Q: The target is the Stage 0 sporulation protein A homolog from Clostridia: MRIALCSYSQKEKETALLMRLGKVDRFDNGVFCVYAMQRDGPYDAVVVMEDGARGMNFCMSIRGYSKDVPLLWISDQAEFEPQSRRMQADTFLVKPVTEYQLREAVSQLLQKTTRRNEPREEDE

The starting design is a 92-residue minibinder: SFIDLAKGVLEDLIAKASKIDKKYLKKFLKLLKKFGKALHKDPDKAEKILKKMEKVADKMENDPKASKFYASVLVSFASDLALILGFVRANS

Predicted complex (target, then binder):
Amino acid sequence: MRIALCSYSQKEKETALLMRLGKVDRFDNGVFCVYAMQRDGPYDAVVVMEDGARGMNFCMSIRGYSKDVPLLWISDQAEFEPQSRRMQADTFLVKPVTEYQLREAVSQLLQKTTRRNEPREEDE
Amino acid sequence: SFIDLAKGVLEDLIAKASKIDKKYLKKFLKLLKKFGKALHKDPDKAEKILKKMEKVADKMENDPKASKFYASVLVSFASDLALILGFVRANS
Repeated sequence: MRIALCSYSQKEKETALLMRLGKVDRFDNGVFCVYAMQRDGPYDAVVVMEDGARGMNFCMSIRGYSKDVPLLWISDQAEFEPQSRRMQADTFLVKPVTEYQLREAVSQLLQKTTRRNEPREEDE
Repeated sequence: SFIDLAKGVLEDLIAKASKIDKKYLKKFLKLLKKFGKALHKDPDKAEKILKKMEKVADKMENDPKASKFYASVLVSFASDLALILGFVRANS
């Protein structure tokens, strides 16, 4: 299982937590994440954990390349929820998010990748 | 594409925006459409358009009557469009 964790910060604790679920690649630039997918194939889950409009931009870079990759967007602003629907984010969460919530949300994305042949369900 | 999604986001924001905010968002959207058309054919023209887009975002950010939330969206778009332009130049 390959997981992309997108944020301008290092997210060392989140990386360590998610490494139990799969191999974690860190990106501080949405363009680099897209380049990695072009080079090495899709991720099983992409997690965007970045506040404000920069988080939306990460999601836009991802969705500009892949309509299908399972996408979790964690934001500090509930106001972005309509944009999460435009981005077709599989899950949109607003901080604070616990370690348990993060692991559970990513685990559910990875299960969606395993069942790609089935119709997607709304997450909310 | 990023540009197509950005157009869609701007249209969503315009539908809900005040008269003052709409003025900035519509000007930025018009420039974004021109940027998209120029990007692969004429990167130097695209860069000139991007600088105009940056000025619109800066002007909105500094306008006390304008939404700080919408201004932050425009600033963020301009920043990532600059990255996209850099990749286009590197691959041409």

How does it sit on the target?

A: It uses its first and fourth helices. On helix 1, F2, L5 and V9 cover a patch that includes the target's M56, M60 and M87, while D12 forms a salt bridge with target R86. On helix 4, F69 lies against target E79 and F80, V73 and F77 meet target M56, S76 and D80 hydrogen-bond to target N57, and F87 rests on target V31. All structures and outcomes here are computed predictions, untested by experiment.

Q: What does L5Q do in the binder?

A: L5 lies against target M60, R63 and M87. With glutamine the design ranks higher and becomes the parent sequence, the baseline for comparison. Q5 keeps M60 and R63 but leaves M87. Binder S1 gains a backbone hydrogen bond with target G64, and binder D12 settles against target R86. A long side chain with a polar tip may suit this boundary between nonpolar and charged surface.

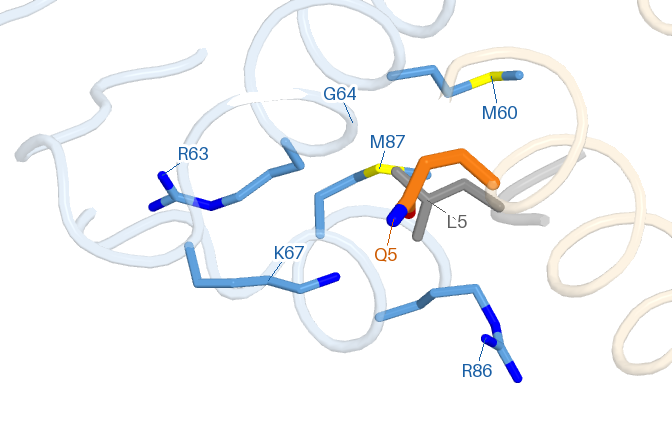
Binder mutation L5Q, with the old side chain gray, the new one orange, and target residues including M60, R63 and M87 blue. These views use one predicted model apiece and draw its polar contacts as dashes; the text goes by what most predictions agree on, which may be fewer bonds.

Q: And F2M?

A: Binder F2 sits on target N57 and M60. Methionine ranks far lower, and the binder can no longer be placed reliably. The broad, rigid ring may provide support that a flexible chain cannot.

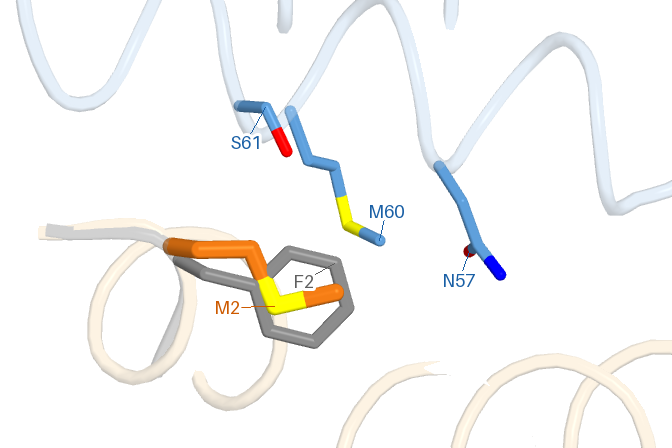
F2M beside target N57, M60 and S61.

Q: What about a charge at binder position 5, with Q5E?

A: Q5 touches target M60 and R63. The ranking is essentially unchanged, so glutamine stays. Glutamate holds both contacts and adds a salt bridge to target K67. Its similar shape seems to matter more than its charge, perhaps because water competes for the new pairing.

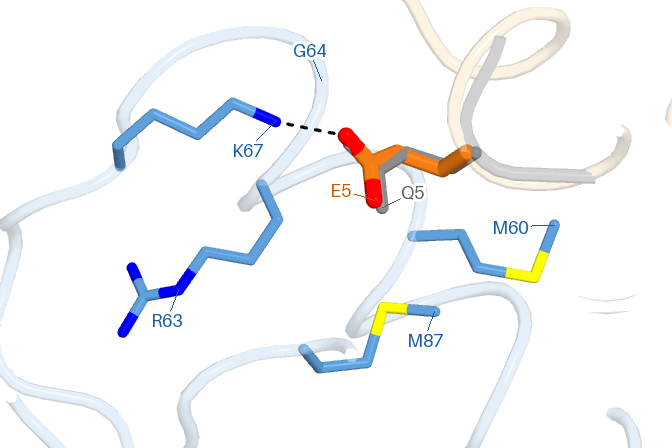
Q5E with target M60, R63 and K67.

Q: How does Q5H compare?

A: A ring replaces the glutamine lying on target M60 and R63, and this is expected to reduce affinity sharply. Histidine keeps those partners, reaches target M87 and hydrogen-bonds to target K67, while binder D12 loses its packing against target R86. The contacts do not readily explain so large a drop.

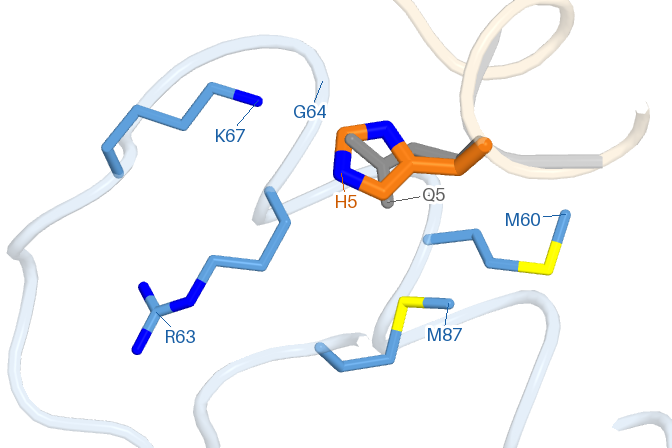
Q5H among target M60, R63, K67 and M87.

Q: What happens on helix 4 with S76V?

A: Binder S76 touches target A53 and hydrogen-bonds to target N57 through both backbone and side chain. Valine ranks much lower. It keeps A53 and the backbone bond and adds target R54, but lacks the hydroxyl bond, and binder V9 parts from target Q83. Its branched side chain may be too bulky for such a close approach.

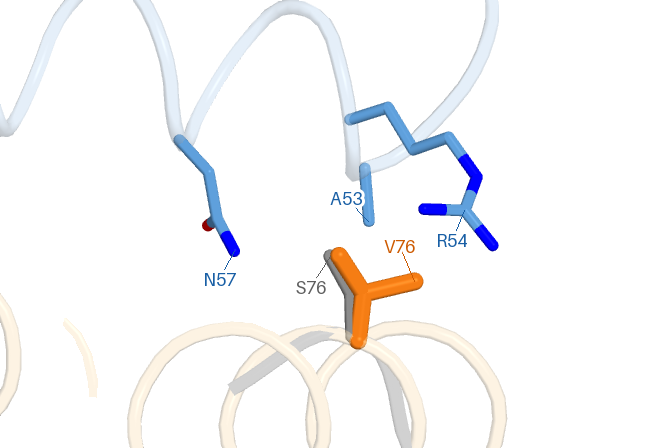
S76V next to target A53, R54 and N57.

Q: And removing a charge with D12N?

A: Binder D12 leans on target R86 and forms a salt bridge with it. The neutral amide ranks lower. It hydrogen-bonds to target Q83 instead, and R86 trades its hydrogen bond with the backbone of binder G8 for bonds with binder Q5. Losing the charge pair is the likely cost.

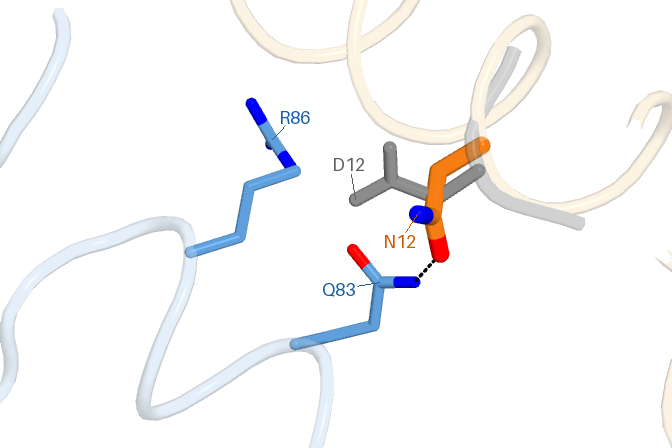
D12N with target Q83 and R86.

Q: How does F69K fare?

A: The binder's F69 ring rests against target E79 and F80. Lysine is predicted to reduce affinity greatly. It still touches both but forms no salt bridge with E79. Binder G8 loses its bond to target R86, and binder V9 its contact with target Q83. The site probably prefers a flat aromatic face.

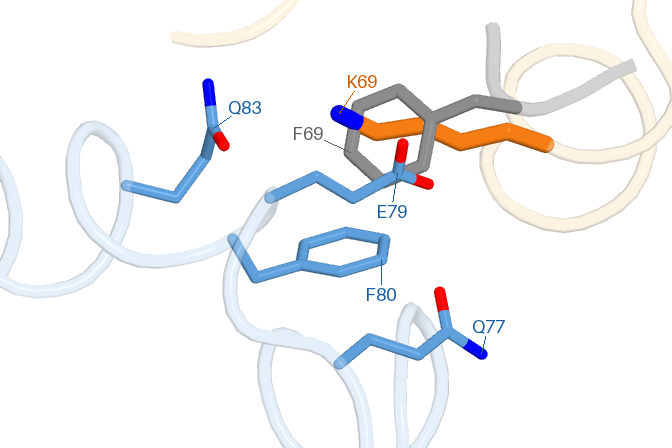
F69K near target E79, F80 and Q83.

Q: What does the Q5S trial show?

A: It shortens the binder side chain that spans target M60 and R63, and it ranks far below the parent sequence. Serine reaches only M60. Although binder F77 gains contact with target N57, position 5 appears to need more length.

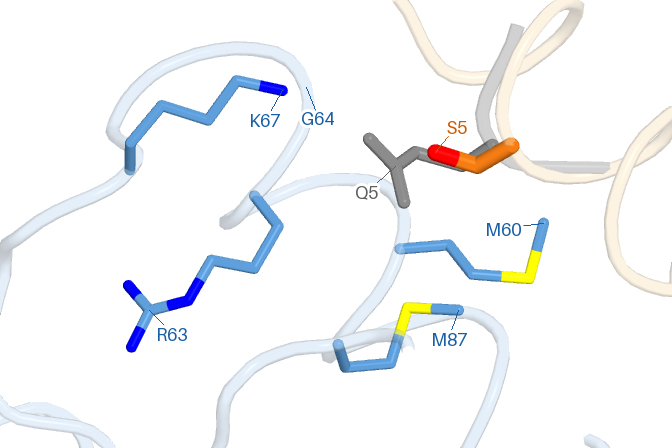
Q5S alongside target M60 and R63.

Q: And F69M?

A: Here the ring on target E79 and F80 gives way to another nonpolar side chain. The design ranks far lower. Methionine keeps both neighbors, while binder V9 again loses target Q83. Together with lysine, this suggests that the ring's shape matters and nonpolar character alone is insufficient.

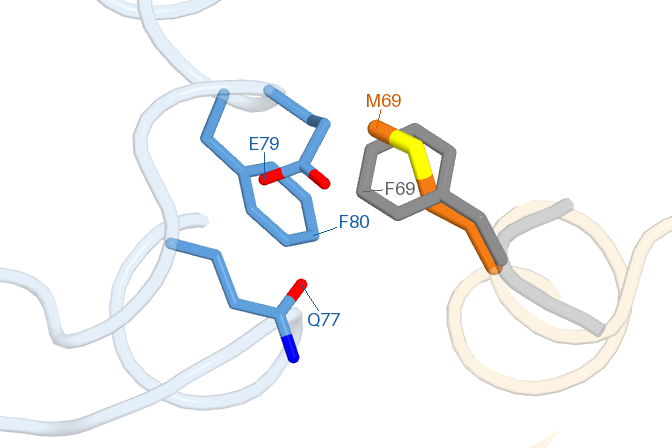
F69M beside target Q77, E79 and F80.

Q: What about S1A, at the binder's N-terminus?

A: S1 makes a backbone-to-backbone hydrogen bond with target G64. Alanine is expected to reduce affinity substantially. That bond survives, so the contacts leave this result unexplained.

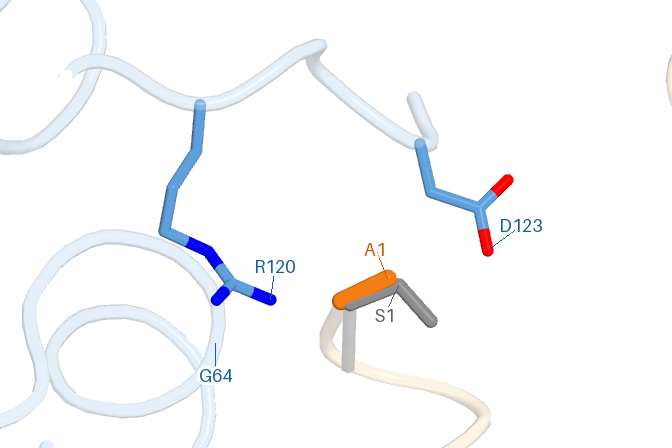
S1A with target G64, R120 and D123.

Q: What comes of adding a side chain with G8S?

A: The backbone of binder G8 hydrogen-bonds to target R86. Serine ranks much lower. It only grazes R86, although binder D12 gains a hydrogen bond to target Q83. Glycine may leave room for the arginine to lie close to the helix.

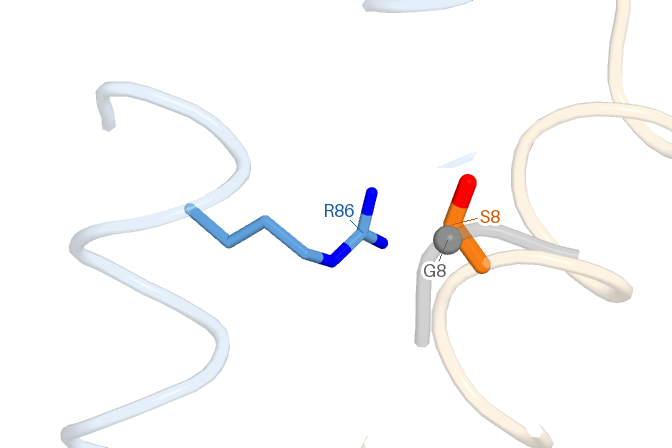
G8S next to target R86.

Q: And D12W?

A: This replaces the binder aspartate paired with target R86, and the variant ranks lower. Tryptophan lies on target P82, while R86 switches its hydrogen bonding from binder G8 to binder Q5. As with asparagine, the new contact apparently cannot make up for the salt bridge.

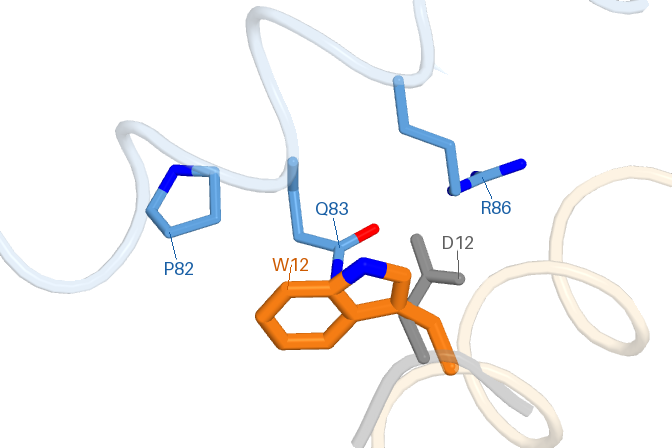
D12W among target P82, Q83 and R86.

Q: How does D80H turn out?

A: Binder D80 touches target N57 and hydrogen-bonds to it. Histidine is expected to reduce affinity. It stays against N57 but bonds to target S61 instead, which suggests that the original bond, or the negative charge, is worth more.

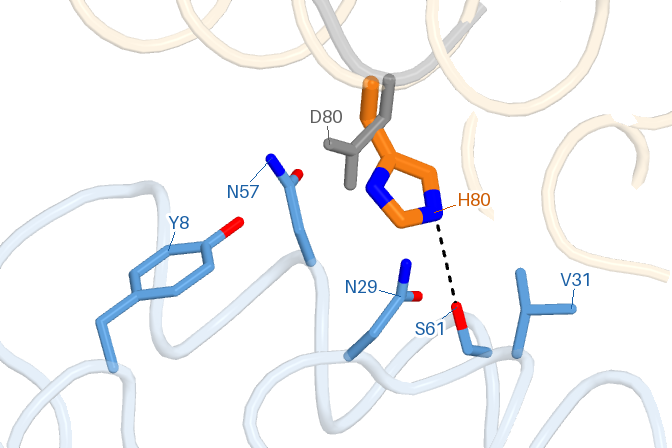
D80H with target V31, N57 and S61.

Q: What about the mutation V73L?

A: Binder V73 nestles against target M56. Leucine ranks far lower, and the prediction yields no trustworthy arrangement of the complex. One possibility is that even an extra carbon overfills this part of the interface.

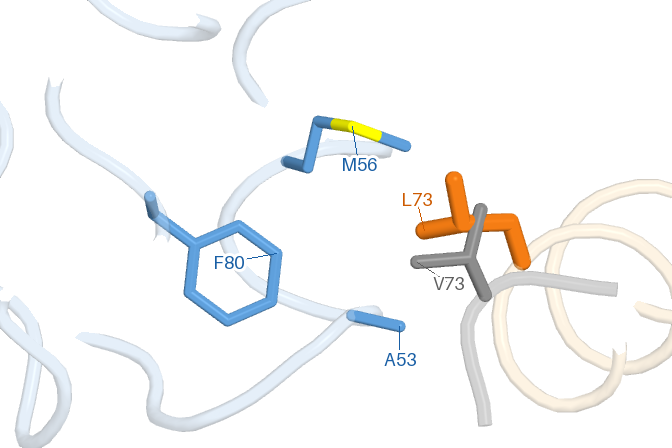
V73L near target A53, M56 and F80.

Q: And S76Y?

A: A large ring replaces the binder serine beside target A53 and N57. The result ranks far below the parent sequence, with the binding position left uncertain. Like valine, tyrosine probably needs more room than the site offers.

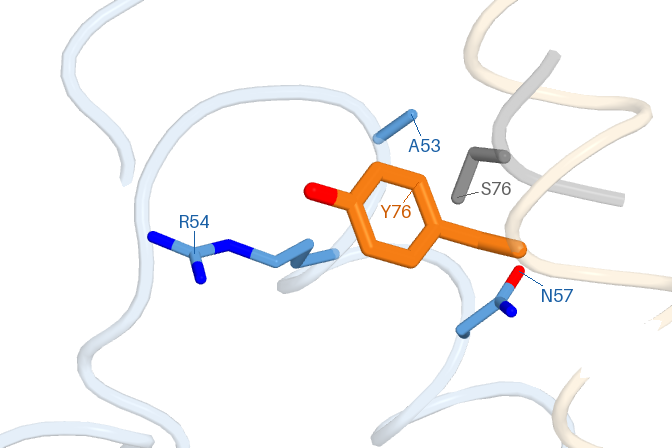
S76Y beside target A53, R54 and N57.

Q: What does G8W do?

A: It puts the largest side chain where the binder's backbone bonds to target R86. A steep reduction in affinity is predicted, and no dependable binding geometry emerges. That fits the idea from serine that this space needs to stay open.

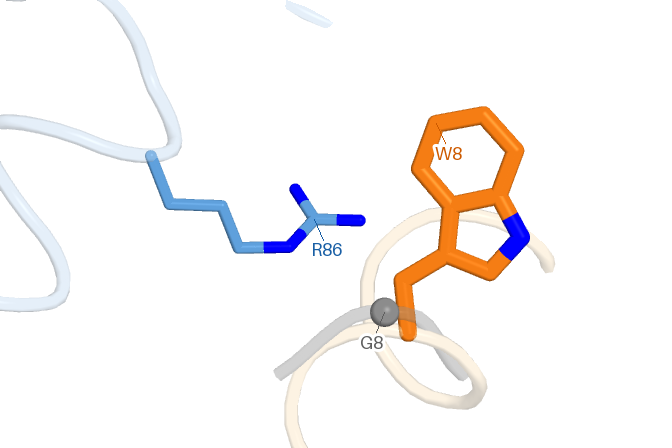
G8W alongside target R86.

Q: How does S76A fare?

A: Binder S76 sits on target A53 and offers its hydroxyl to target N57. Alanine ranks higher and joins L5Q in the parent sequence. It retains A53 and the backbone bond to N57, though the hydroxyl bond goes, as does the contact between binder V9 and target Q83. Alanine is small, favors helices and has no polar side chain to strip of water, which may outweigh the lost bond. Valine's problem therefore looks more like bulk than a missing hydroxyl.

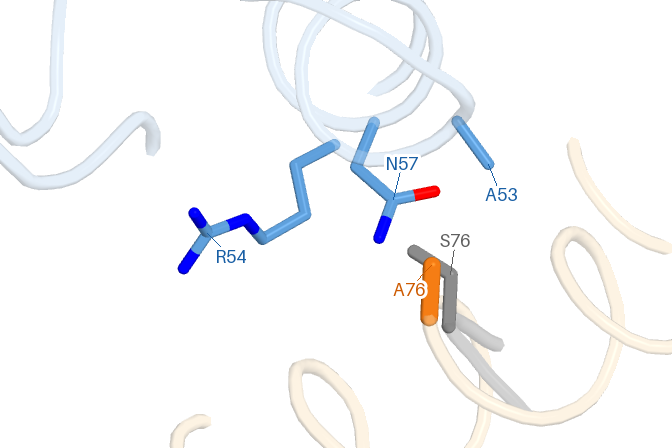
S76A with target A53, R54 and N57.

Q: And Q5D on that parent sequence?

A: Binder Q5 still lies along target M60 and R63. Aspartate ranks much lower, and its placement is too uncertain to read contacts from. Since glutamate is tolerated with the same charge, the shorter reach or weaker helix preference of aspartate is the likelier cause.

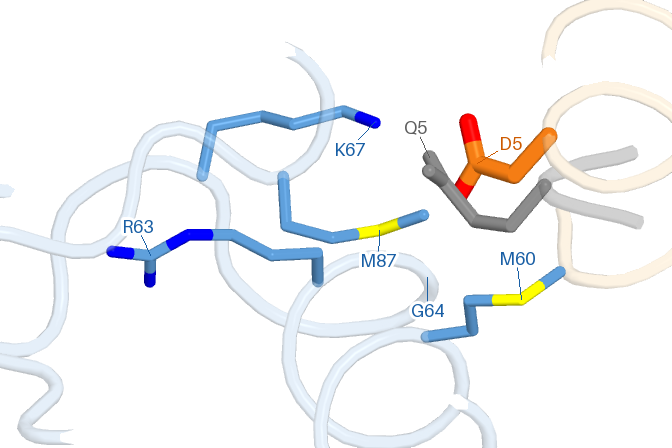
Q5D near target M60, R63 and K67.

Q: What about L13Y?

A: Binder L13 makes only glancing contact with target Q83. Tyrosine is expected to enhance affinity and is carried forward. It lies against Q83, and binder V9 regains its contact there. Target R86 now hydrogen-bonds to the backbone and side chain of binder Q5 in place of binder G8. The longer ring probably fills space that leucine leaves open.

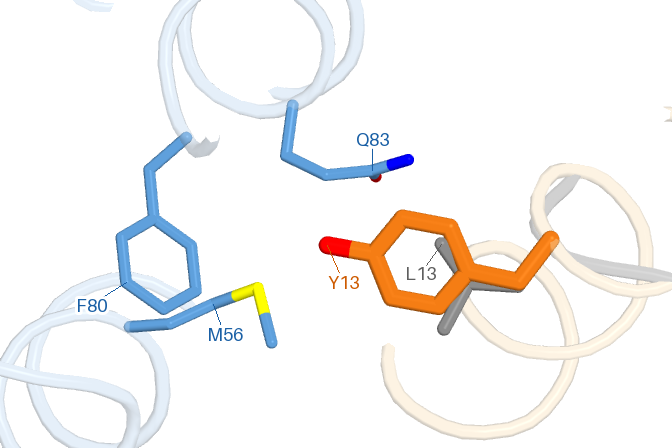
L13Y beside target M56, F80 and Q83.

Q: Which design ranks highest overall?

A: L5Q+L13Y+S76A, which ranks far higher than the start and has a confidently predicted interface: SFIDQAKGVLEDYIAKASKIDKKYLKKFLKLLKKFGKALHKDPDKAEKILKKMEKVADKMENDPKASKFYASVLVAFASDLALILGFVRANS

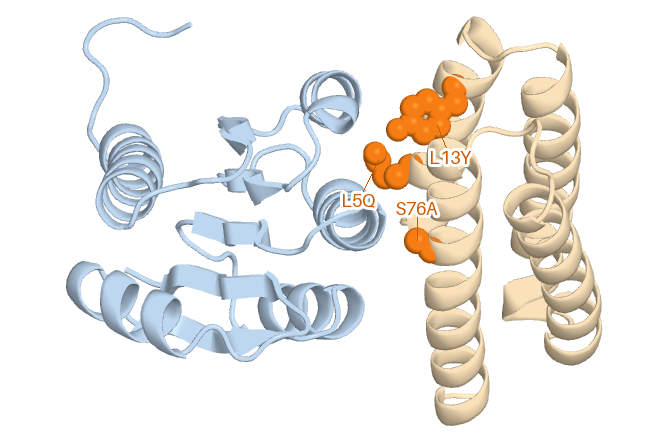
The whole final complex, with the target pale blue, the binder pale orange, and the side chains of L5Q+L13Y+S76A as orange spheres.

Q: So what does this target want from a binder?

A: The predictions favor a closely fitted nonpolar center, with binder F2, V9, V73 and F77 over target M56 and M60, and binder F69 against target F80. They prefer aromatic rings at binder positions 2 and 69, valine over leucine at 73, and a tyrosine at 13 to reach target Q83. Small residues do best where the chains seem to come closest: glycine at binder position 8 and alanine at 76.

Around that center, they favor glutamine or glutamate at binder position 5 along target M60 and R63, binder D12 paired with target R86, and binder D80 bonded to target N57. Serine is also preferred to alanine at binder position 1, for unclear reasons. The binder changes they disfavor are added bulk at 8, 73 or 76, flexible chains in place of the rings at 2 and 69, a short side chain or histidine at 5, and loss of the aspartates at 12 and 80.